# Antibody swaps against a Halobacteriales PRC-barrel protein

The site on this PRC-barrel domain-containing protein from Halobacteriales posed a problem of mixed chemistry. Acidic and basic side chains lay among small hydrophobic ones, much of the surface was loop, and an antibody Fv had to cover it without stranding polar groups that water would otherwise satisfy.

Target: MVAQFTDRHLGKRVVDHNGVEVGTVDDVRNGDLYVKVGPDADSETLSELHWDGTVNKEVHRLPDQYVSDITDTTVRITI

Starting Fv: VH: EVKLEESGGGLVQPGGSMKLSCVASRFPFSNSTMNWVRQSPEKGLEWVAQINFKYFGYATHYAESVKGRFTISRDDSKSSVYLQMNNLRAEDTGIYYCTGGSFSNWGQGTLVTVSA VL: DIVMTQAAPSVPVTPGESVSISCRSSKSLLDSEGDTDLYWFLQRPGQSPQLLIYRASTRESGVPDRFSGSGSGTAFTLRISRVEAEDVGVYYCMQDTEVPFTFGAGTKLELK

Here is the predicted structure of the unmutated complex.
């Protein structure tokens, strides 16, 4: 998958491999998805994404290597 | 529209205490990190304290100048963040803003004056 | 602590002209996720700070496109093209790469 996402994905739910919501697509910039972490996000998933090692940002860049599938409503990640 | 509204400021003597409140409306408060930032003519804008949301264990951070004297807290059921200020000093004088949404939203500010 | 330096305390400008405001950080603002954690705010007289730019170059929603941010690492610029009277105020840069979050001292934009 080539890293050139567009803003058509704004607002989609980001889900882990089990379908558990991590957050929502908040922004698309330079072809990268940016995800606002949701209240139900699993702490192990956040750690695997390395989103727990920065000053506690609400919005994080999702590297395209983690994206496994995109539907009309969701972005699924490998983690 | 998003609204953050601070309250609780006023005049206080050195060594005194004061508690500020900030109420959010139409704001996704429960998954937002909240900050207090103050402003004075002498120091300009100065970050004071941060409190995270539930998934980050409500972790708090403080500017060194206020550590041990100020306590940030939140009540998600009331969409409110608080700043308890103890042992106030003249250099704590300023306008105190609450801000969230990665600094995209700011309240109008509440004035705290510490004077003998 | 990361020191944010805005060397110019004020910048005079004629309406309709362009102006640049500089900010430097004592340490790189590139975070572990690859973002540059640099913000620009405008504080108009009597008002709260207003976010203009985040991630060094991304305009906040509702901010006119005459505002643009650039720079990376430790050196940053806010450019305002075709300055209008409503752009008068104090411009602050800020970092949230690490605690404590720190602001520049501000640069006042004045009409001449």

All structures and binding effects here were computed rather than measured. Residues are numbered sequentially along each chain, not by an antibody scheme, and "heavy" and "light" mark the binder's residues. Each step was made on the current lead, initially the starting Fv.

## 1. Heavy P28Y and light D35W

The variant with heavy P28Y and light D35W was predicted to be less able to bind, and was dropped. Heavy Pro28 in CDR-H1 had made no lasting contact, whereas light Asp35 in CDR-L1 had hydrogen-bonded to target Tyr34 and formed a salt bridge with target Lys57. The variant could not be placed reliably. Losing the carboxylate was a plausible cause, but the swaps were not separated.

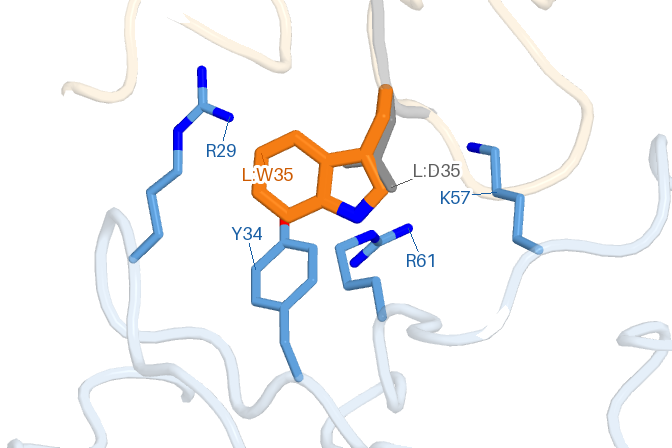
Light D35W laid onto the earlier pose, with the old side chain gray, the new one orange, and target Arg29, Tyr34, Lys57 and Arg61 blue. Only one of the repeated predictions is pictured each time, with dashes for its possible hydrogen bonds; the description keeps to bonds found in a majority of the models.

## 2. Heavy T33H

With heavy T33H, predicted binding persisted unchanged relative to the current lead, which stayed. Threonine at this CDR-H1 position had hydrogen-bonded through its backbone to target Glu58. Histidine kept that bond, lay against target Asn56 and bonded to the target Lys57 backbone. The contacts did not explain the absence of a gain.

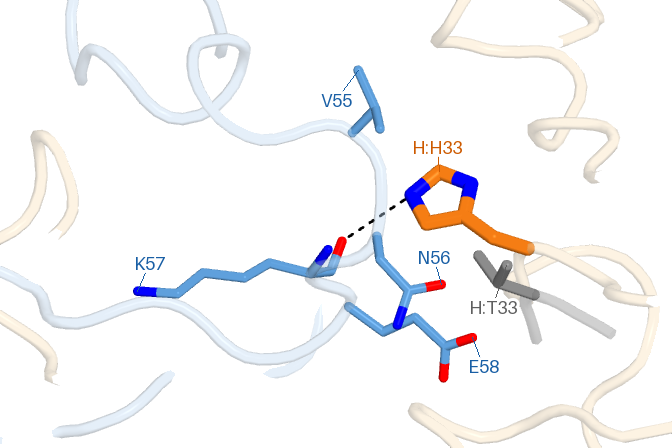
Heavy T33H with target Val55, Asn56, Lys57 and Glu58.

## 3. Light E33S and light E98L

Light E33S with light E98L probably bound worse than the current lead, according to the prediction, and was discarded. Light Glu33 in CDR-L1 had hydrogen-bonded to target His60 and, through its backbone, to target Arg61. Light Glu98 in CDR-L3 had only grazed target Val55. No dependable pose emerged. Serine may have been too short to reach target His60, though either swap could have been responsible.

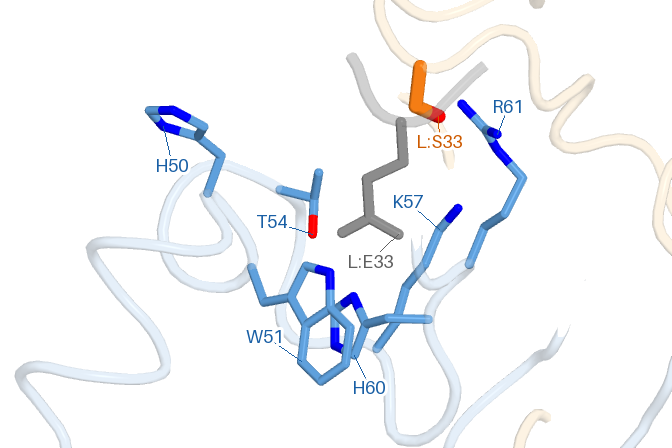
Light E33S laid onto the earlier pose, near target Lys57, His60 and Arg61.

## 4. Light S32R

Light S32R was introduced in CDR-L1, and the computed outcome was essentially no change. Serine had just brushed target Thr54. Arginine reached the target His50 backbone and formed a salt bridge with target Asp52, but ordering and desolvating a long side chain may have offset those bonds. The swap was not kept.

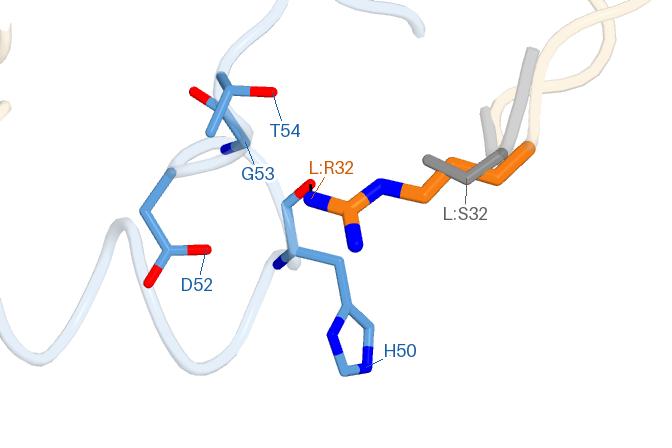
Light S32R with target His50, Asp52, Gly53 and Thr54.

## 5. Heavy N31W and heavy G101Y

Heavy N31W and heavy G101Y rendered the binder neither more nor less potent in the model, and were left behind. In CDR-H1, heavy Trp31 stayed against target Pro39 but exchanged asparagine's bond to the target Val37 backbone for one from its own backbone to target Lys36. In CDR-H3, heavy Tyr101 covered target Lys57, Glu58 and Val59, which glycine had hardly reached. Light Asp35 lost its salt bridge to target Lys57, so gains and losses may have cancelled.

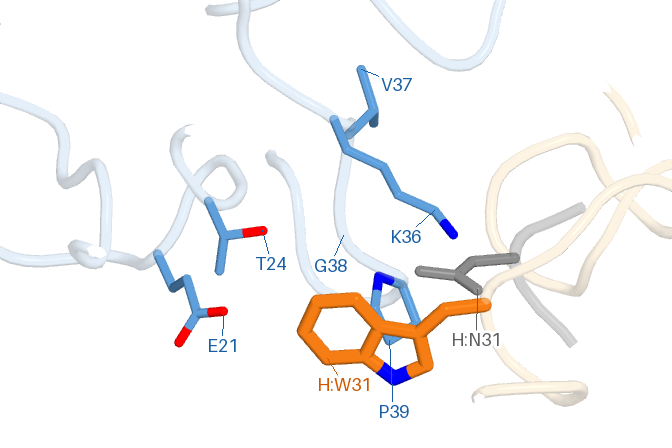
Heavy N31W with target Lys36, Val37, Gly38 and Pro39.

## 6. Light S57N

The light S57N variant was expected to be just as able to bind, and was not adopted. The CDR-L2 serine had hydrogen-bonded to target Arg29, while asparagine found no stable partner. Light Thr58 also lost its bond to that arginine, but light Arg55 no longer sat close to it. Relief of repulsion may have balanced the lost bonds.

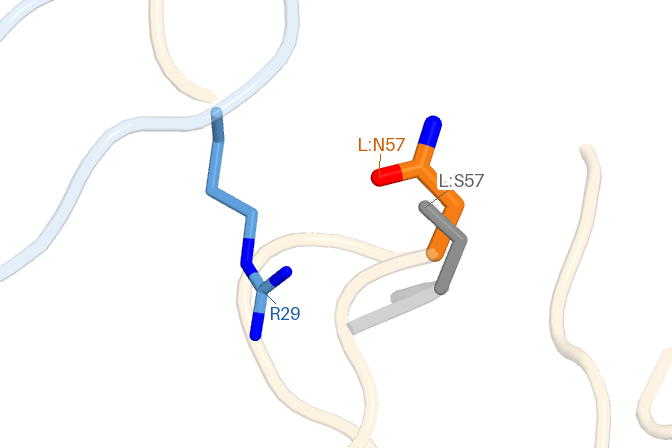
Light S57N with target Arg29.

## 7. Light S32G

For light S32G, modelled binding held level and the current lead remained. Glycine gave up serine's faint contact with target Thr54, suggesting that this side chain had contributed little.

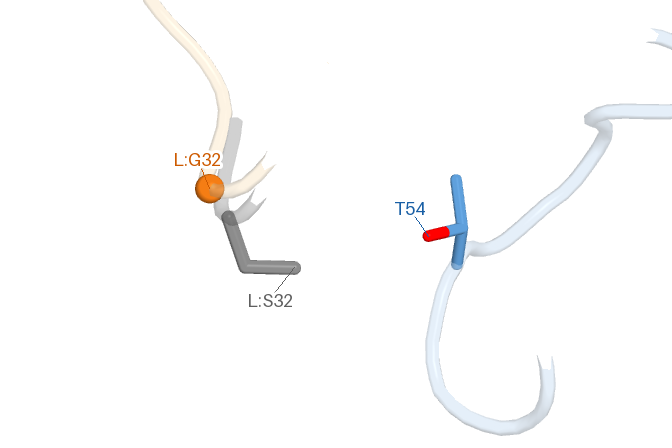
Light S32G with target Thr54.

## 8. Light T97A

Relative to the current lead, light T97A was predicted to bind about the same, and was set aside. The CDR-L3 threonine had only skimmed target Val55, and alanine made no persistent contact, so there was apparently little to lose.

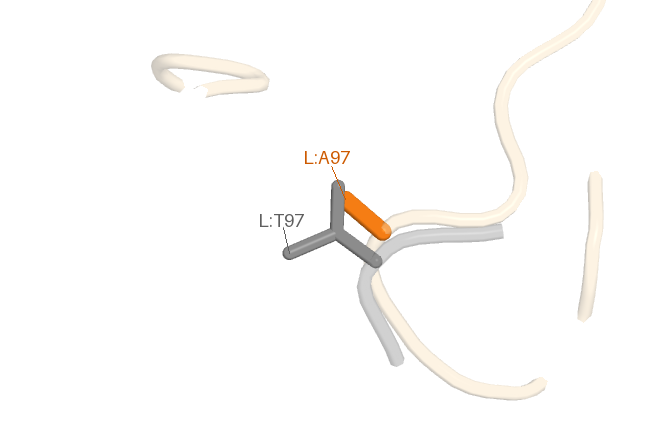
Light T97A, with no target residue near enough to be drawn.

## 9. Light D31E

Light D31E was made in CDR-L1, and the predicted outcome was a decline, so aspartate stayed. It had formed a salt bridge with target Lys57, as had light Asp35 and Asp37. Glutamate preserved the charge, yet the complex could no longer be modelled with confidence. The extra methylene perhaps pushed the carboxylate out of place in this acidic cluster.

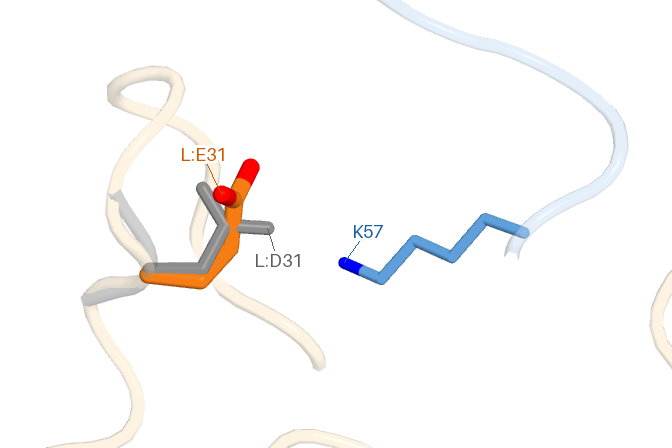
Light D31E with target Lys57.

## 10. Heavy F56Y and light T58S

Heavy F56Y and light T58S together rendered the binder more potent in the prediction, and the variant became the current lead. In CDR-H2, phenylalanine had rested on target Leu46 and Asn56. Tyrosine, with its added hydroxyl, instead hydrogen-bonded to target His60 and the backbones of target Trp51 and Lys57.

In CDR-L2, light Ser58 lay against target Arg29 without threonine's hydrogen bond. Light Tyr54 gained a bond to that arginine, and the close approach of light Arg55 to it disappeared. Either region could have supplied the gain.

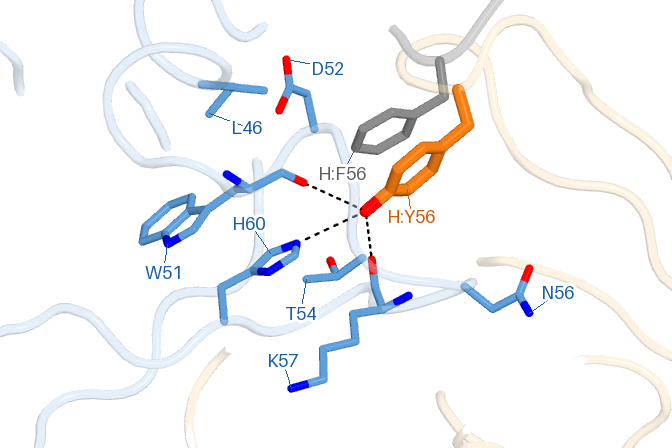
Heavy F56Y with target Leu46, Trp51, Asn56, Lys57 and His60.

## 11. Heavy T33H

On this background, heavy T33H was predicted to leave the binder just as able to bind, and was not retained. Threonine had contacted target Asn56 and Glu58, and histidine added packing and a hydrogen bond at target Lys57. Heavy Gln50 and Asn52 gained bonds to the target Val55 backbone. However, heavy Tyr55 left target Leu46 and heavy Tyr56 lost its bond to the target Lys57 backbone, possibly cancelling the benefit.

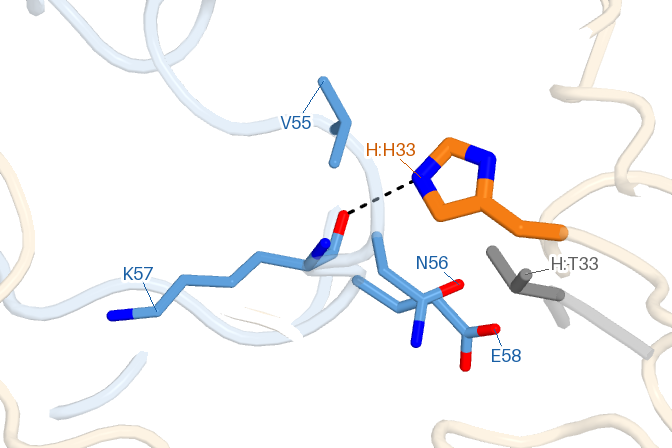
Heavy T33H with target Val55, Asn56, Lys57 and Glu58.

## 12. Heavy P28R and heavy S32R

With heavy P28R and heavy S32R in CDR-H1, computed binding was about unchanged, and neither was kept. Heavy Pro28 had by now settled against target Lys36, whereas its replacement only grazed target Pro39. Heavy Arg32 turned serine's marginal contacts into a salt bridge with target Glu58 but also approached target Lys36, so attraction probably came with repulsion.

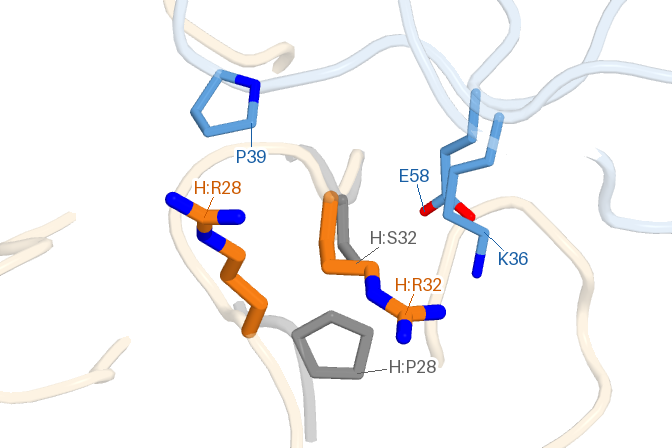
Heavy S32R and P28R with target Lys36, Pro39 and Glu58.

## 13. Light S32N

Light S32N probably bound the same as the current lead, by the model's estimate, and was passed over. Serine had brushed target Thr54, and asparagine did little more with target Gly53 and Thr54. Along with arginine and glycine, it suggested a tolerant position at the rim.

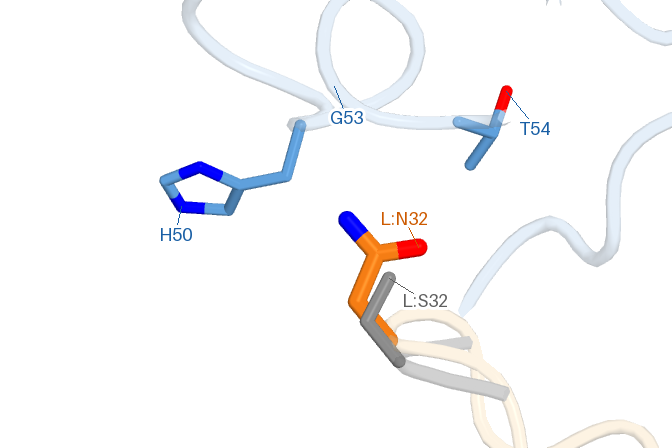
Light S32N with target His50, Gly53 and Thr54.

## 14. Heavy Y55A and heavy Y56F

Heavy Y55A and heavy Y56F were made in CDR-H2, and the predicted outcome was a large improvement, giving a new current lead. Heavy Tyr55 had lain against target Ser43, Leu46 and Asp52, bonding to the backbone of the last. Alanine instead touched target Ala41 and made a backbone-to-backbone hydrogen bond with target Pro39.

The restored heavy Phe56 gave up tyrosine's hydrogen bonds and nestled against target Val37 and Leu46, while heavy Phe53 gained contact with target Pro39. Removing a bulky ring may have let the loop settle closer and its phenylalanines meet nonpolar partners, although neither swap was tested alone.

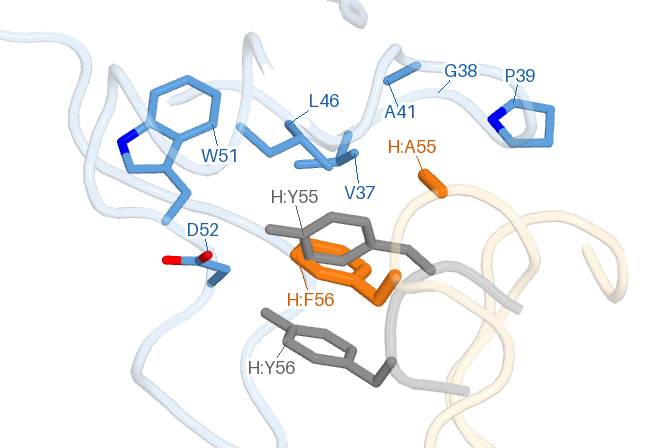
Heavy Y56F and Y55A with target Val37, Pro39, Ala41, Leu46 and Asp52.

## 15. Heavy T33H

Heavy T33H now rendered the binder more potent by prediction, and was carried forward. Threonine had offered only its backbone bond to target Glu58. Histidine kept it, lay along target Asn56, Lys57 and Glu58, and bonded to the target Lys57 backbone. Heavy Asn52 also gained a bond to the target Val55 backbone.

These contacts resembled those of step 11, but this time none was lost elsewhere. The reshaped CDR-H2 may have let histidine add to the interface without disturbing it.

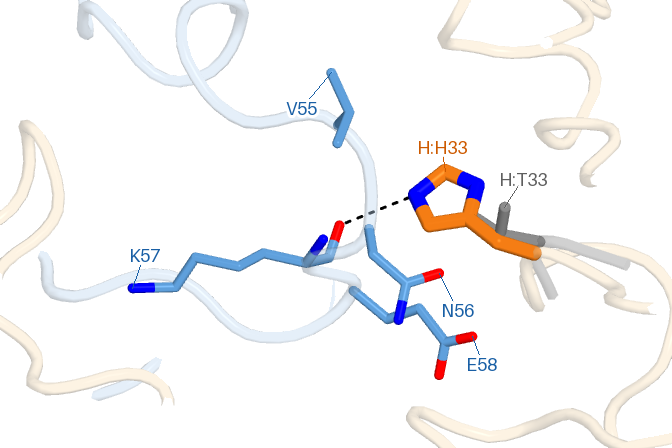
Heavy T33H with target Val55, Asn56, Lys57 and Glu58.

## 16. Heavy N31D and heavy H33T

The variant with heavy N31D and heavy H33T was computed to be less able to bind, and was rejected. Heavy Asp31 gained a salt bridge with target Lys36 but lacked asparagine's amide donor and lost the bond to the target Val37 backbone. Heavy Thr33 gave up histidine's contacts with target Asn56 and Lys57. Step 15 pointed to the reversion as a likely cost, leaving aspartate's own effect unresolved.

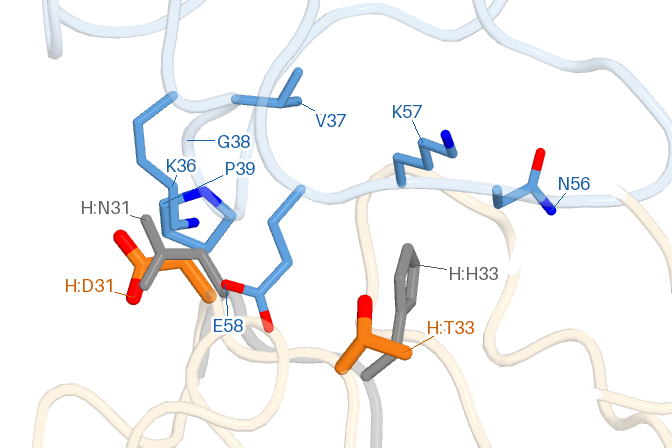
Heavy N31D and H33T with target Lys36, Val37, Asn56, Lys57 and Glu58.

## 17. Light R55W

With light R55W, predicted binding improved, and the variant became the current lead. The CDR-L2 arginine had touched target Tyr34 and formed a salt bridge with target Asp27, but was again close to the positive target Arg29. Tryptophan surrendered the bridge and lay against target Arg29, Tyr34 and Lys57. A broad, neutral ring plausibly suited these aromatic and cationic neighbours, adding packing while removing repulsion.

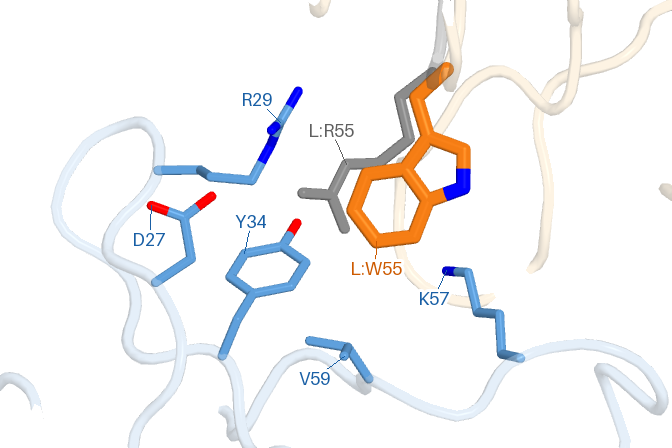
Light R55W with target Asp27, Arg29, Tyr34 and Lys57.

## The final design

The best design overall came from step 17 and was predicted to bind far better than the start, with a confidently modelled interface. It carried heavy T33H and Y55A and light R55W and T58S, with heavy 56 back at phenylalanine.

Final Fv: VH: EVKLEESGGGLVQPGGSMKLSCVASRFPFSNSHMNWVRQSPEKGLEWVAQINFKAFGYATHYAESVKGRFTISRDDSKSSVYLQMNNLRAEDTGIYYCTGGSFSNWGQGTLVTVSA VL: DIVMTQAAPSVPVTPGESVSISCRSSKSLLDSEGDTDLYWFLQRPGQSPQLLIYWASSRESGVPDRFSGSGSGTAFTLRISRVEAEDVGVYYCMQDTEVPFTFGAGTKLELK

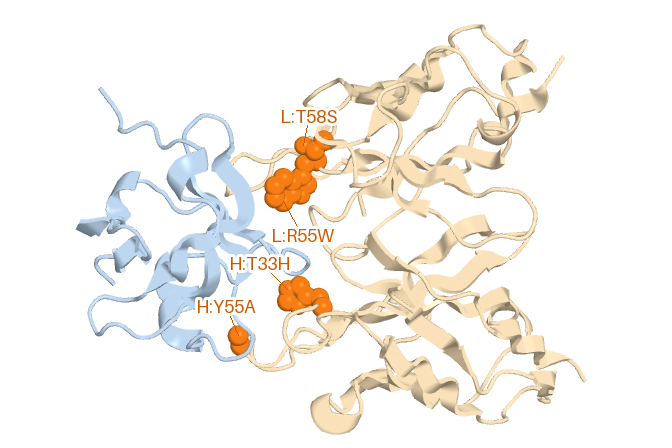
The whole final complex, with the target pale blue, the binder pale orange and side chains differing from the start as orange spheres.

## What the target wanted

The predictions favored acidic CDR-L1 side chains around target Lys57: aspartate at light 31 and 35, and glutamate at light 33, which also reached target His60. Beside them, they favored tryptophan over arginine at light 55, against target Arg29 and Tyr34.

On the heavy chain, they favored a small residue at 55 paired with phenylalanine at 56, so that heavy Phe53 and Phe56 covered target Val37, Pro39 and Leu46. With that loop in place, histidine at heavy 33 suited the target stretch from Asn56 to Glu58, while heavy Asn31, Gln50 and Asn52 bonded to nearby target backbone.

The predictions argued against lengthening light Asp31 and, less certainly because those swaps were paired, against removing the acids at light 33 and 35. Swaps at light 32, 57 and 97 brought no modelled gain, and neither did variants adding salt bridges to target Asp52, Glu58 or Lys36.